Engineer: An isoleucine on one strand of the target lies against both CDR2 and CDR3 of our nanobody. The target is a bacterial protein containing a gamma-butyrobetaine hydroxylase-like N-terminal domain, and both chains are numbered sequentially.

Target: MEYHVPKLITRNSQSELKIIWNDGKECLYSLRELRALCMCALCRHEITGERLVKIENIPEDINLTNIEIVGNYALSFTWTDNHSTGIYSYDYLRSLCKVSK

Starting nanobody: QVQLQESGGGLVQAGGSLRLSCAASGRTYSIATYGWFRKAPGKEREFVAAITSRGGLEYYADSVKGRFAFSRDNAKNTVYLQMNSLKPEDTAVYYCVAKRGKPSLSPSDKEYDYWGQGTQVTVSS

Here is the predicted structure of the unmutated complex.
Amino acid sequence: MEYHVPKLITRNSQSELKIIWNDGKECLYSLRELRALCMCALCRHEITGERLVKIENIPEDINLTNIEIVGNYALSFTWTDNHSTGIYSYDYLRSLCKVSK
Amino acid sequence: QVQLQESGGGLVQAGGSLRLSCAASGRTYSIATYGWFRKAPGKEREFVAAITSRGGLEYYADSVKGRFAFSRDNAKNTVYLQMNSLKPEDTAVYYCVAKRGKPSLSPSDKEYDYWGQGTQVTVSS
């Protein structure tokens, strides 16, 4: 299978998101780390690639207020800090997959 | 216009199961997302779960993960919520909800255009 599509999203805790993918892989994501890894121009410099947001400046209780499906390739997250400009492709989300603890 | 009719509520002992049904009628082709919310006495309305009409992507609140599951009968325009391992804190009026427009999975009740009348679920200890 050469493409990744989320099948199920659930909360693993107040601070973690779990995505089960169409190939059966289960991936855990820290919400705080996901927010820090936003690839939009406000969070990462377009030219240098420098991160413009540091994880220590993201609230520990950061949370999601919306998940929008973008086309057939990405999710857009809206966060409790009112950040909503990040589009996370399925390939990007899959590349961030952490092995279950 | 869309109408939503819930059924399947009732009284069940802790550890038991119930299946809620939500039959949609009217312009059902316009529905982008179905969901469930619940309201318990003395508590604010709480998001339970949502599913996109296209693709069937599901999202569950932490309080119900692993115990509640969606299923659908597209021929009957009906979504179901299978509720297993029920606890007294699941006691509430359960509302089926739906939204038009962009497919999203929102825990905010403000995002949902259509609301059913609710069905009571009571879980005794």

How do they meet?

Analyst: All these structures and effects come from a model, so they are plausible but untested predictions. That isoleucine is the target's Ile69. The binder's CDR2 and adjoining framework follow the target from Pro6 to Ser13, hydrogen bonding with its backbone, while CDR3 follows Thr65 to Ile69.

Engineer: What happens with tyrosine in place of the binder's Leu57, in CDR2, and arginine in place of Lys102, in CDR3?

Analyst: The mutant is a poorer predicted binder. In the parent sequence, Leu57 nestles against the target's Pro6, Lys7, Leu8, Ile9 and Ile69, and Lys102 forms a salt bridge with the target's Glu68. Arginine keeps the charge, while tyrosine may crowd a largely hydrophobic patch. The mutant cannot be placed reliably, so its own contacts are unknown.

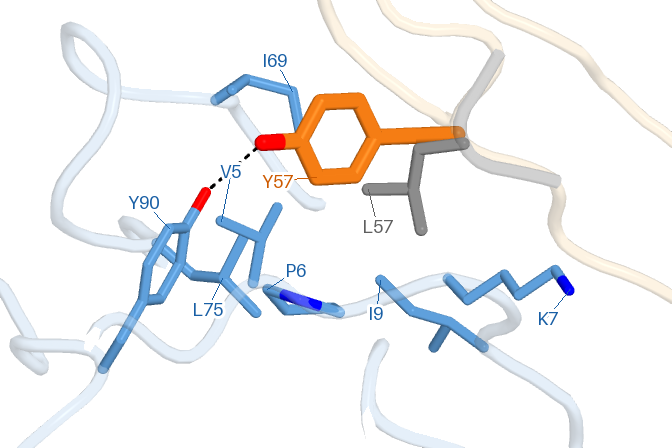
Tyrosine in place of Leu57 near Pro6, Ile9 and Ile69, with the old side chain gray, the new one orange and target residues blue. In every panel, a dashed line is a polar contact in that particular model; the description keeps to bonds found in a majority of the models.

Engineer: And valine in place of Pro103 with aspartate in place of Ser106, both in CDR3?

Analyst: Predicted affinity is far lower. Pro103 rests on the target's Ile69 and bonds with it backbone to backbone, while Ser106 only grazes the target's Thr65 and Asn66. Valine might alter the loop's shape, or aspartate might bring an unwelcome charge, but there is no dependable pose to tell us.

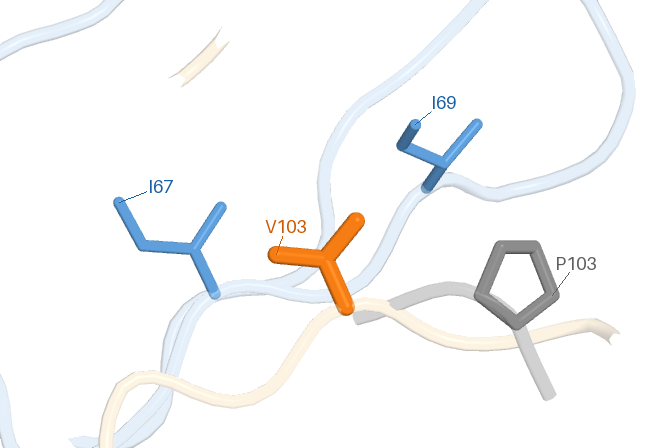
Valine in place of Pro103, with the target's Ile67 and Ile69.

Engineer: How about valine in place of Leu57, with leucine in place of Pro107 in CDR3?

Analyst: This is expected to be a weaker binder. Valine is shorter than leucine and may not span the patch from Pro6 to Ile69. The other mutation removes a rigid proline that leans on the target's Thr65. Both explanations are tentative, since the mutant's position is uncertain.

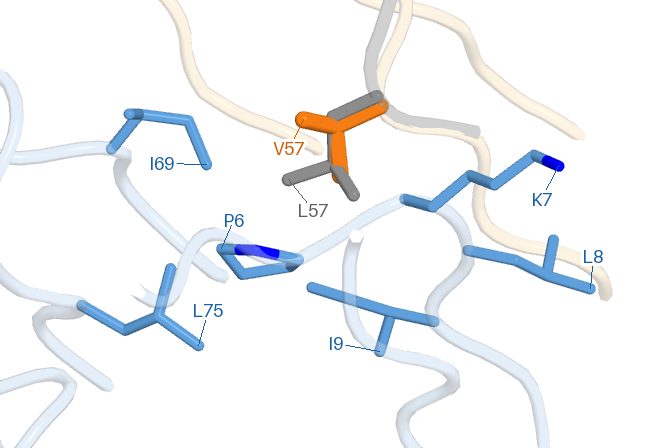
Valine in place of Leu57, with the target's Pro6, Leu8, Ile9 and Ile69.

Engineer: Isoleucine in place of Leu57, and tryptophan in place of Leu105 in CDR3?

Analyst: That makes a much poorer predicted binder, with no trustworthy pose. The parent's Leu105 makes a backbone hydrogen bond with the target's Ile67 and touches Ile69. A bulky indole might hold those backbones apart, and isoleucine, branching nearer its backbone, may fit differently at 57.

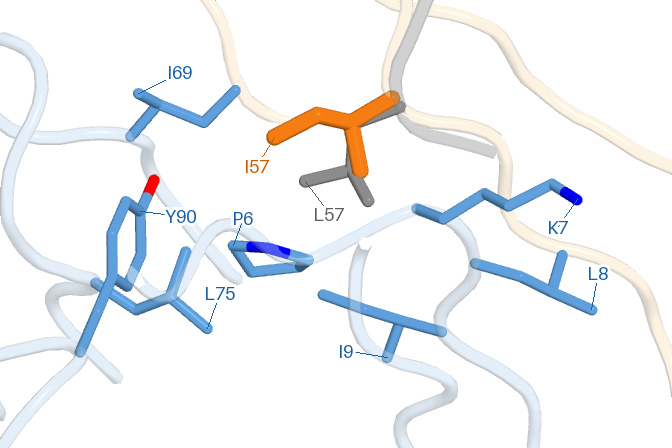
Isoleucine in place of Leu57, with the target's Pro6, Ile9, Ile69 and Leu75.

Engineer: What about isoleucine in place of Leu57 with valine in place of Leu105?

Analyst: Predicted affinity is lower than for the parent sequence. The drop is smaller than with tryptophan, and these mutants differ only at 105, suggesting that a small side chain is easier to accommodate beside the target's Ile67 and Ile69. Again, the model gives no reliable contacts.

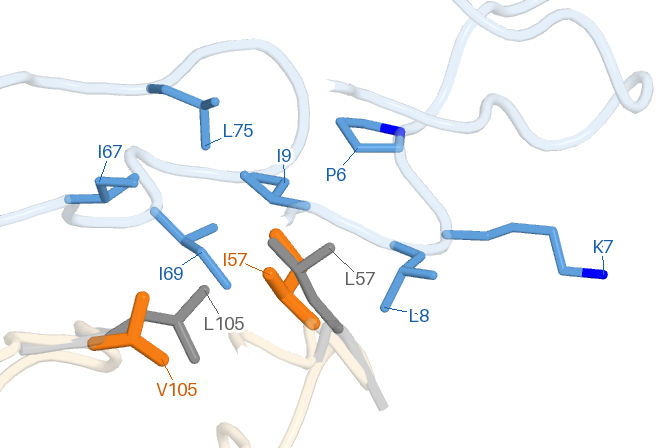
Isoleucine in place of Leu57 and valine in place of Leu105, with the target's Ile9, Ile67 and Ile69.

Engineer: Serine in place of Leu57, and alanine in place of Ser104 in CDR3?

Analyst: We would expect a far weaker binder. Small, polar serine offers little to the hydrophobic surface that leucine covers, and alanine removes the hydroxyl from a residue lying against the target's Glu68. With the docking unresolved, either could be responsible.

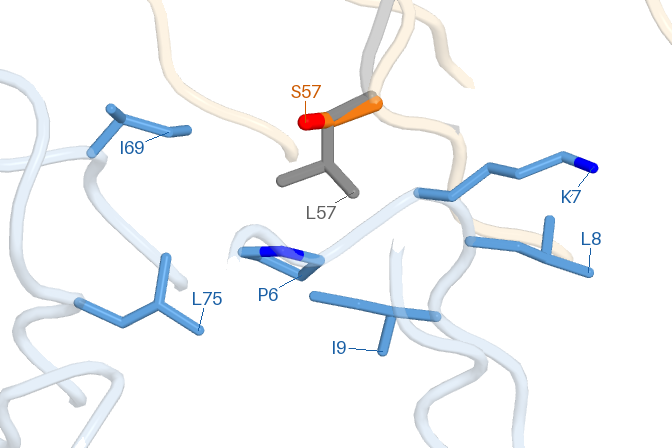
Serine in place of Leu57, laid onto the parent's pose near the target's Pro6, Ile9 and Ile69.

Engineer: What if tyrosine goes in place of both Leu57 and Leu105?

Analyst: Predicted affinity is much lower, and no convincing pose emerges. Both leucines touch the target's Ile69 in the parent sequence, so larger, rigid rings could crowd it from either loop.

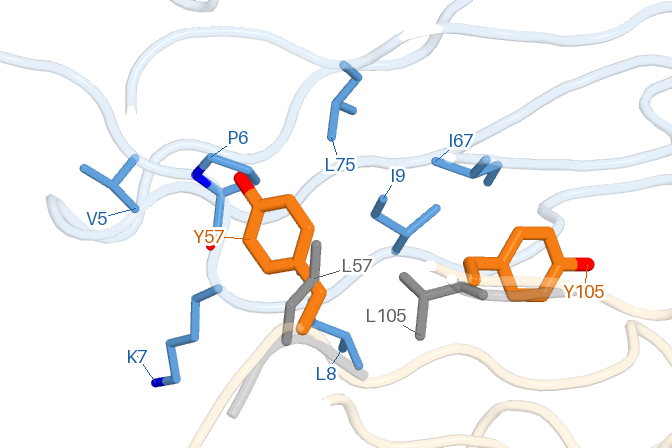
Tyrosine in place of Leu57 and Leu105, laid onto the parent's pose near the target's Pro6, Ile9 and Ile67.

Engineer: And phenylalanine in place of both Leu57 and Pro107?

Analyst: It is a poorer predicted binder. Phenylalanine keeps 57 hydrophobic but changes its shape, and at 107 it replaces the compact proline beside the target's Thr65 with a large ring. Poor fit is only a guess, because the model cannot settle on a placement.

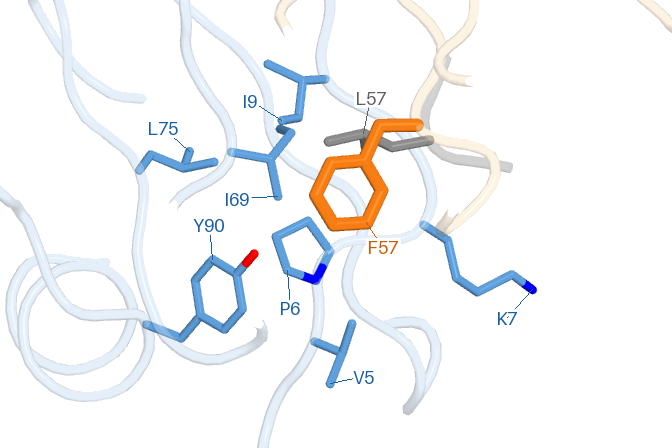
Phenylalanine in place of Leu57, with the target's Pro6, Ile9, Ile69 and Leu75.

Engineer: What does arginine in place of Pro103 do, together with threonine in place of Pro107?

Analyst: The mutant is a better predicted binder and becomes the parent sequence. Arg103 keeps proline's backbone bond and packing with the target's Ile69, and also hydrogen bonds to the backbone of Gly71. Where Pro107 merely leans on the target's Thr65, Thr107 bonds to its backbone through both main chain and side chain. Proline has no backbone NH or polar side chain, so the added donors plausibly help, though their shares cannot be separated. The binder's Leu105 also shifts its packing from Ile69 to Ile67.

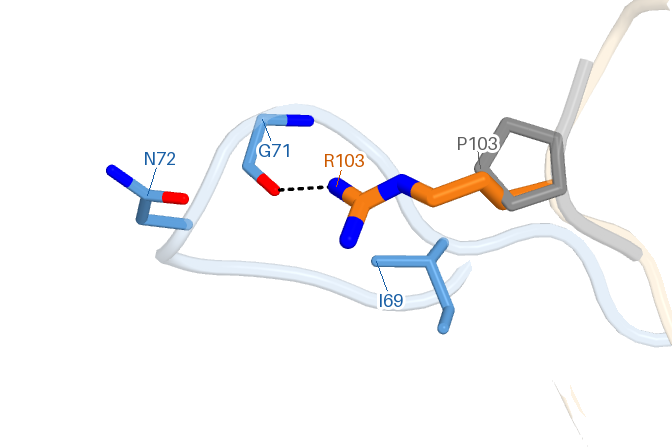
Arginine in place of Pro103, with the target's Ile69, Gly71 and Asn72.

Engineer: Glutamate in place of Gly55 in CDR2, with arginine in place of Glu111 in CDR3?

Analyst: Predicted affinity is higher, so both mutations join the parent sequence. Neither original residue has a lasting target contact. Glu55 now lies against the target's Ile69, presumably through its methylene groups, while Arg111 just brushes Asn66. The binder's Arg103 gains another hydrogen bond to the Ile69 backbone. Closer engagement of Ile69 may explain the gain, but neither mutation is tested alone.

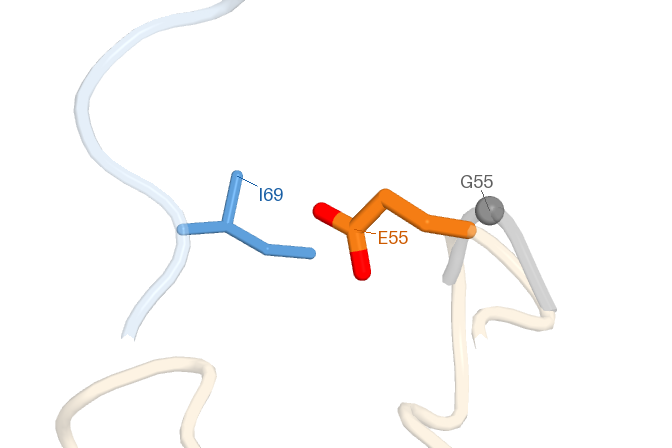
Glutamate in place of Gly55, with the target's Ile69.

Engineer: How about arginine in place of both Lys99 and Lys102 in CDR3?

Analyst: Predicted affinity is essentially unchanged, and the parent sequence stays. Lys102 only rests against the target's Glu68 in this parent, whereas Arg102 forms a salt bridge. Position 99 goes from no steady contact to skimming Asn66. Meanwhile, the binder's Tyr59 loses its packing on Arg11, and Asp62 its packing on Ser13, which may offset the new charge pair.

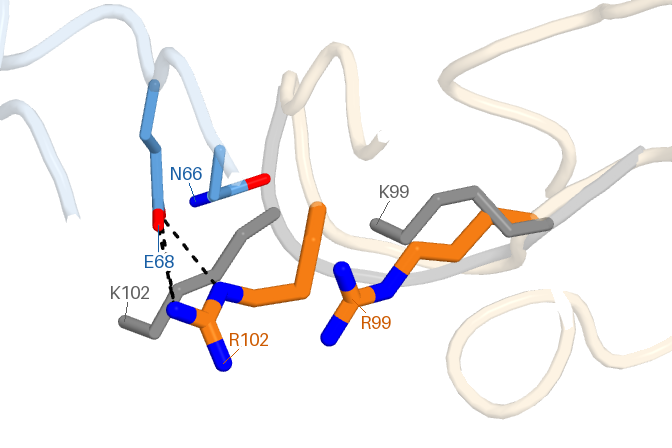
Arginine in place of Lys99 and Lys102, with the target's Asn66 and Glu68.

Engineer: Isoleucine in place of Leu105, and histidine in place of Arg111?

Analyst: It is about as good a predicted binder, so neither mutation is kept. Ile105 retains the backbone bond with the target's Ile67 but loses leucine's packing there, and His111 gives up the faint touch on Asn66. Those side-chain contacts seem to contribute little.

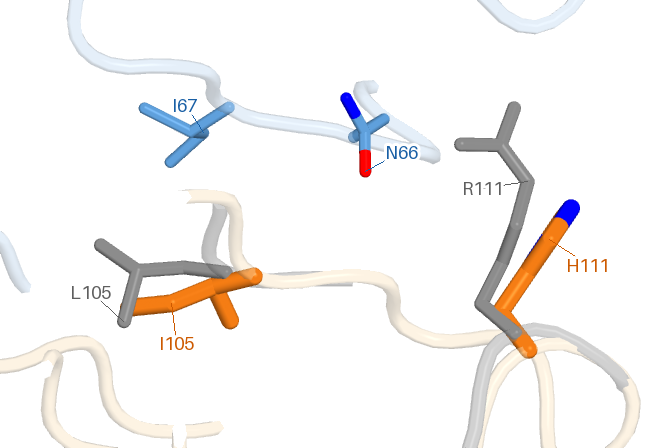
Isoleucine in place of Leu105 and histidine in place of Arg111, with the target's Asn66 and Ile67.

Engineer: Glutamate in place of Tyr29 in CDR1, and arginine in place of Tyr59 in CDR2?

Analyst: This is expected to be a stronger binder, and it becomes the parent sequence. Tyr59 lies against the target's Ile9, Thr10, Arg11 and Ile67. Arg59 keeps only the Ile67 packing but reaches the backbone of Leu64 with a hydrogen bond. The binder also gains a salt bridge from Asp62 to Arg11, and backbone hydrogen bonds from Tyr60 to Thr10 and Ser106 to Asn66. It loses Asp62's packing on Ser13, Leu105's on Ile67, and Ser106's bond to Thr65. Position 29 has no steady contact either way, so the contacts point toward Arg59 without ruling out an indirect effect of Glu29.

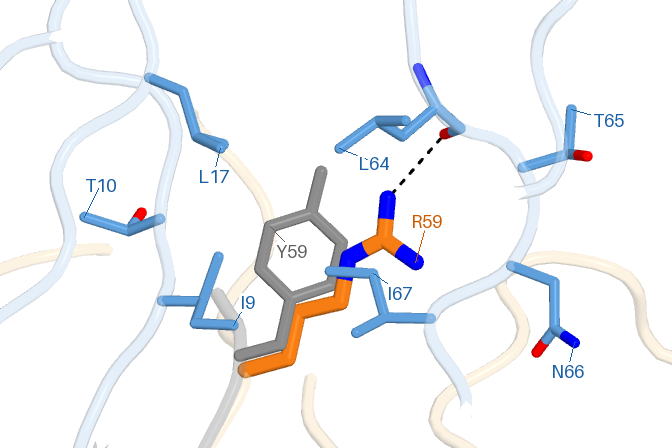
Arginine in place of Tyr59, with the target's Ile9, Thr10, Leu64 and Ile67.

Engineer: What about histidine in place of Thr107 and leucine in place of Ser108, in CDR3?

Analyst: Predicted affinity is lower. His107 keeps the main-chain bond with the target's Thr65 but loses the one from threonine's hydroxyl, and the binder's Tyr60 loses its bond to Thr10. Position 108 stays out of steady contact. The short hydroxyl side chain probably suits that stretch of backbone better than a ring.

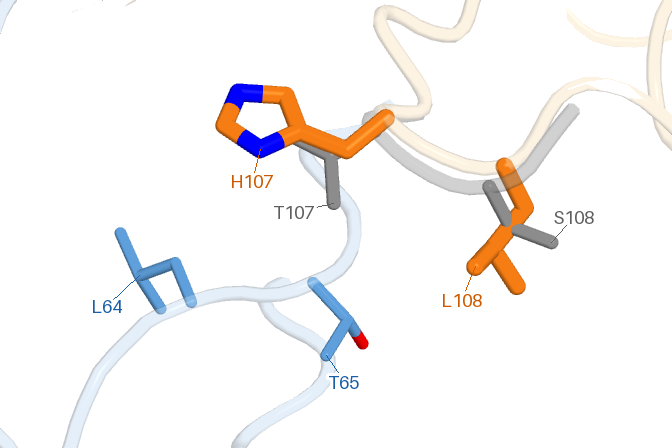
Histidine in place of Thr107 and leucine in place of Ser108, with the target's Leu64 and Thr65.

Engineer: Serine in place of Gly56 and methionine in place of Leu57, in CDR2?

Analyst: The result is a poorer predicted binder. Met57 still touches the target's Pro6, Ile9 and Ile69 and reaches Leu75, but lets go of Lys7 and Leu8. Ser56, like glycine, hardly meets Lys7. Unbranched methionine may fill the patch less snugly, or the loop may need glycine's flexibility.

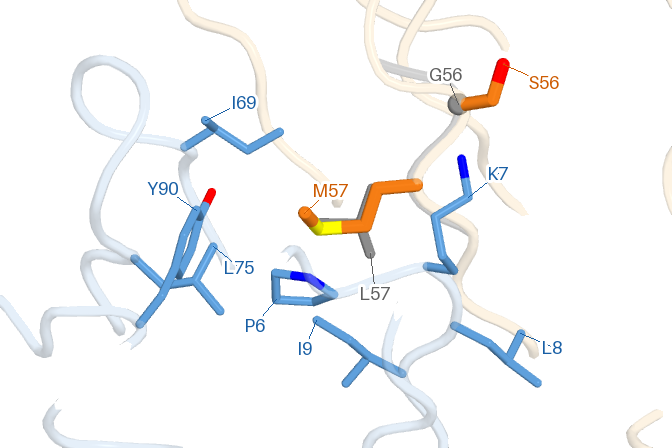
Serine in place of Gly56 and methionine in place of Leu57, with the target's Pro6, Lys7, Leu8, Ile9, Ile69 and Leu75.

Engineer: Lysine in place of Arg59, and glutamate in place of Leu105?

Analyst: That is expected to be a weaker binder. Lys59 loses arginine's contacts with the target's Leu64 and Ile67 and sits near the like-charged Arg11. Glu105 keeps the backbone bond with Ile67, adds packing and a side-chain bond there, and forms a salt bridge with Arg11. The pose shifts, however. The binder's Arg54, Glu55 and Gly56 gain hydrogen bonds with Asn72, Leu8 and Ile9 respectively, while Thr52 leaves Ile69 and Leu57 leaves Pro6 and Lys7. The new bonds apparently fail to offset the repulsion and lost contacts.

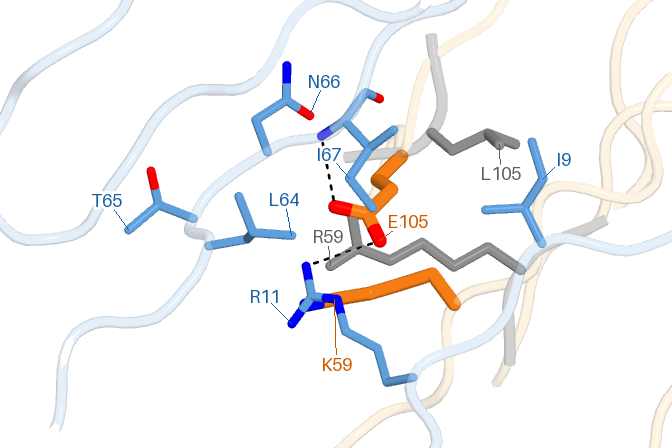
Lysine in place of Arg59 and glutamate in place of Leu105, with the target's Arg11, Leu64 and Ile67.

Engineer: Which design comes out best overall?

Analyst: The parent sequence carrying Glu29, Glu55, Arg59, Arg103, Thr107 and Arg111. It is a far better predicted binder than the start, with a confidently modelled interface.

Final nanobody: QVQLQESGGGLVQAGGSLRLSCAASGRTESIATYGWFRKAPGKEREFVAAITSREGLERYADSVKGRFAFSRDNAKNTVYLQMNSLKPEDTAVYYCVAKRGKRSLSTSDKRYDYWGQGTQVTVSS

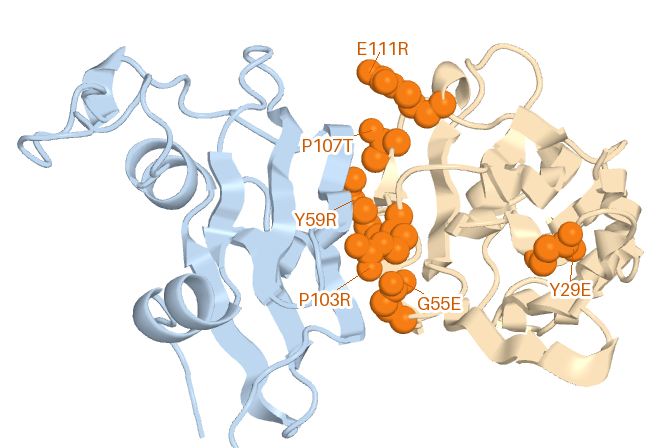
The whole final complex, with the target pale blue, the binder pale orange and side chains that differ from the start as orange spheres.

Engineer: So what does this target want from a binder?

Analyst: The predictions favor backbone pairing along both target strands: binder residues 58 and 60 along Lys7 to Thr10, and 103, 105 and 107 along Ile69 to Thr65. They favor leucine at 57, against Pro6 to Ile9 and Ile69. Every mutant replacing it is a poorer predicted binder, though each carries another mutation too.

Around that core, they favor side chains that bond to the target's backbone: arginine at 59 for Leu64, arginine at 103 for Ile69 and Gly71, and threonine at 107 for Thr65. Glu55 adds cover on Ile69, Asp62 pairs with Arg11, and lysine or arginine at 102 suits Glu68. Leucine or isoleucine serves at 105. The predictions argue against aromatic rings at 57, 105 or 107, and against adding salt bridges at the expense of the existing fit.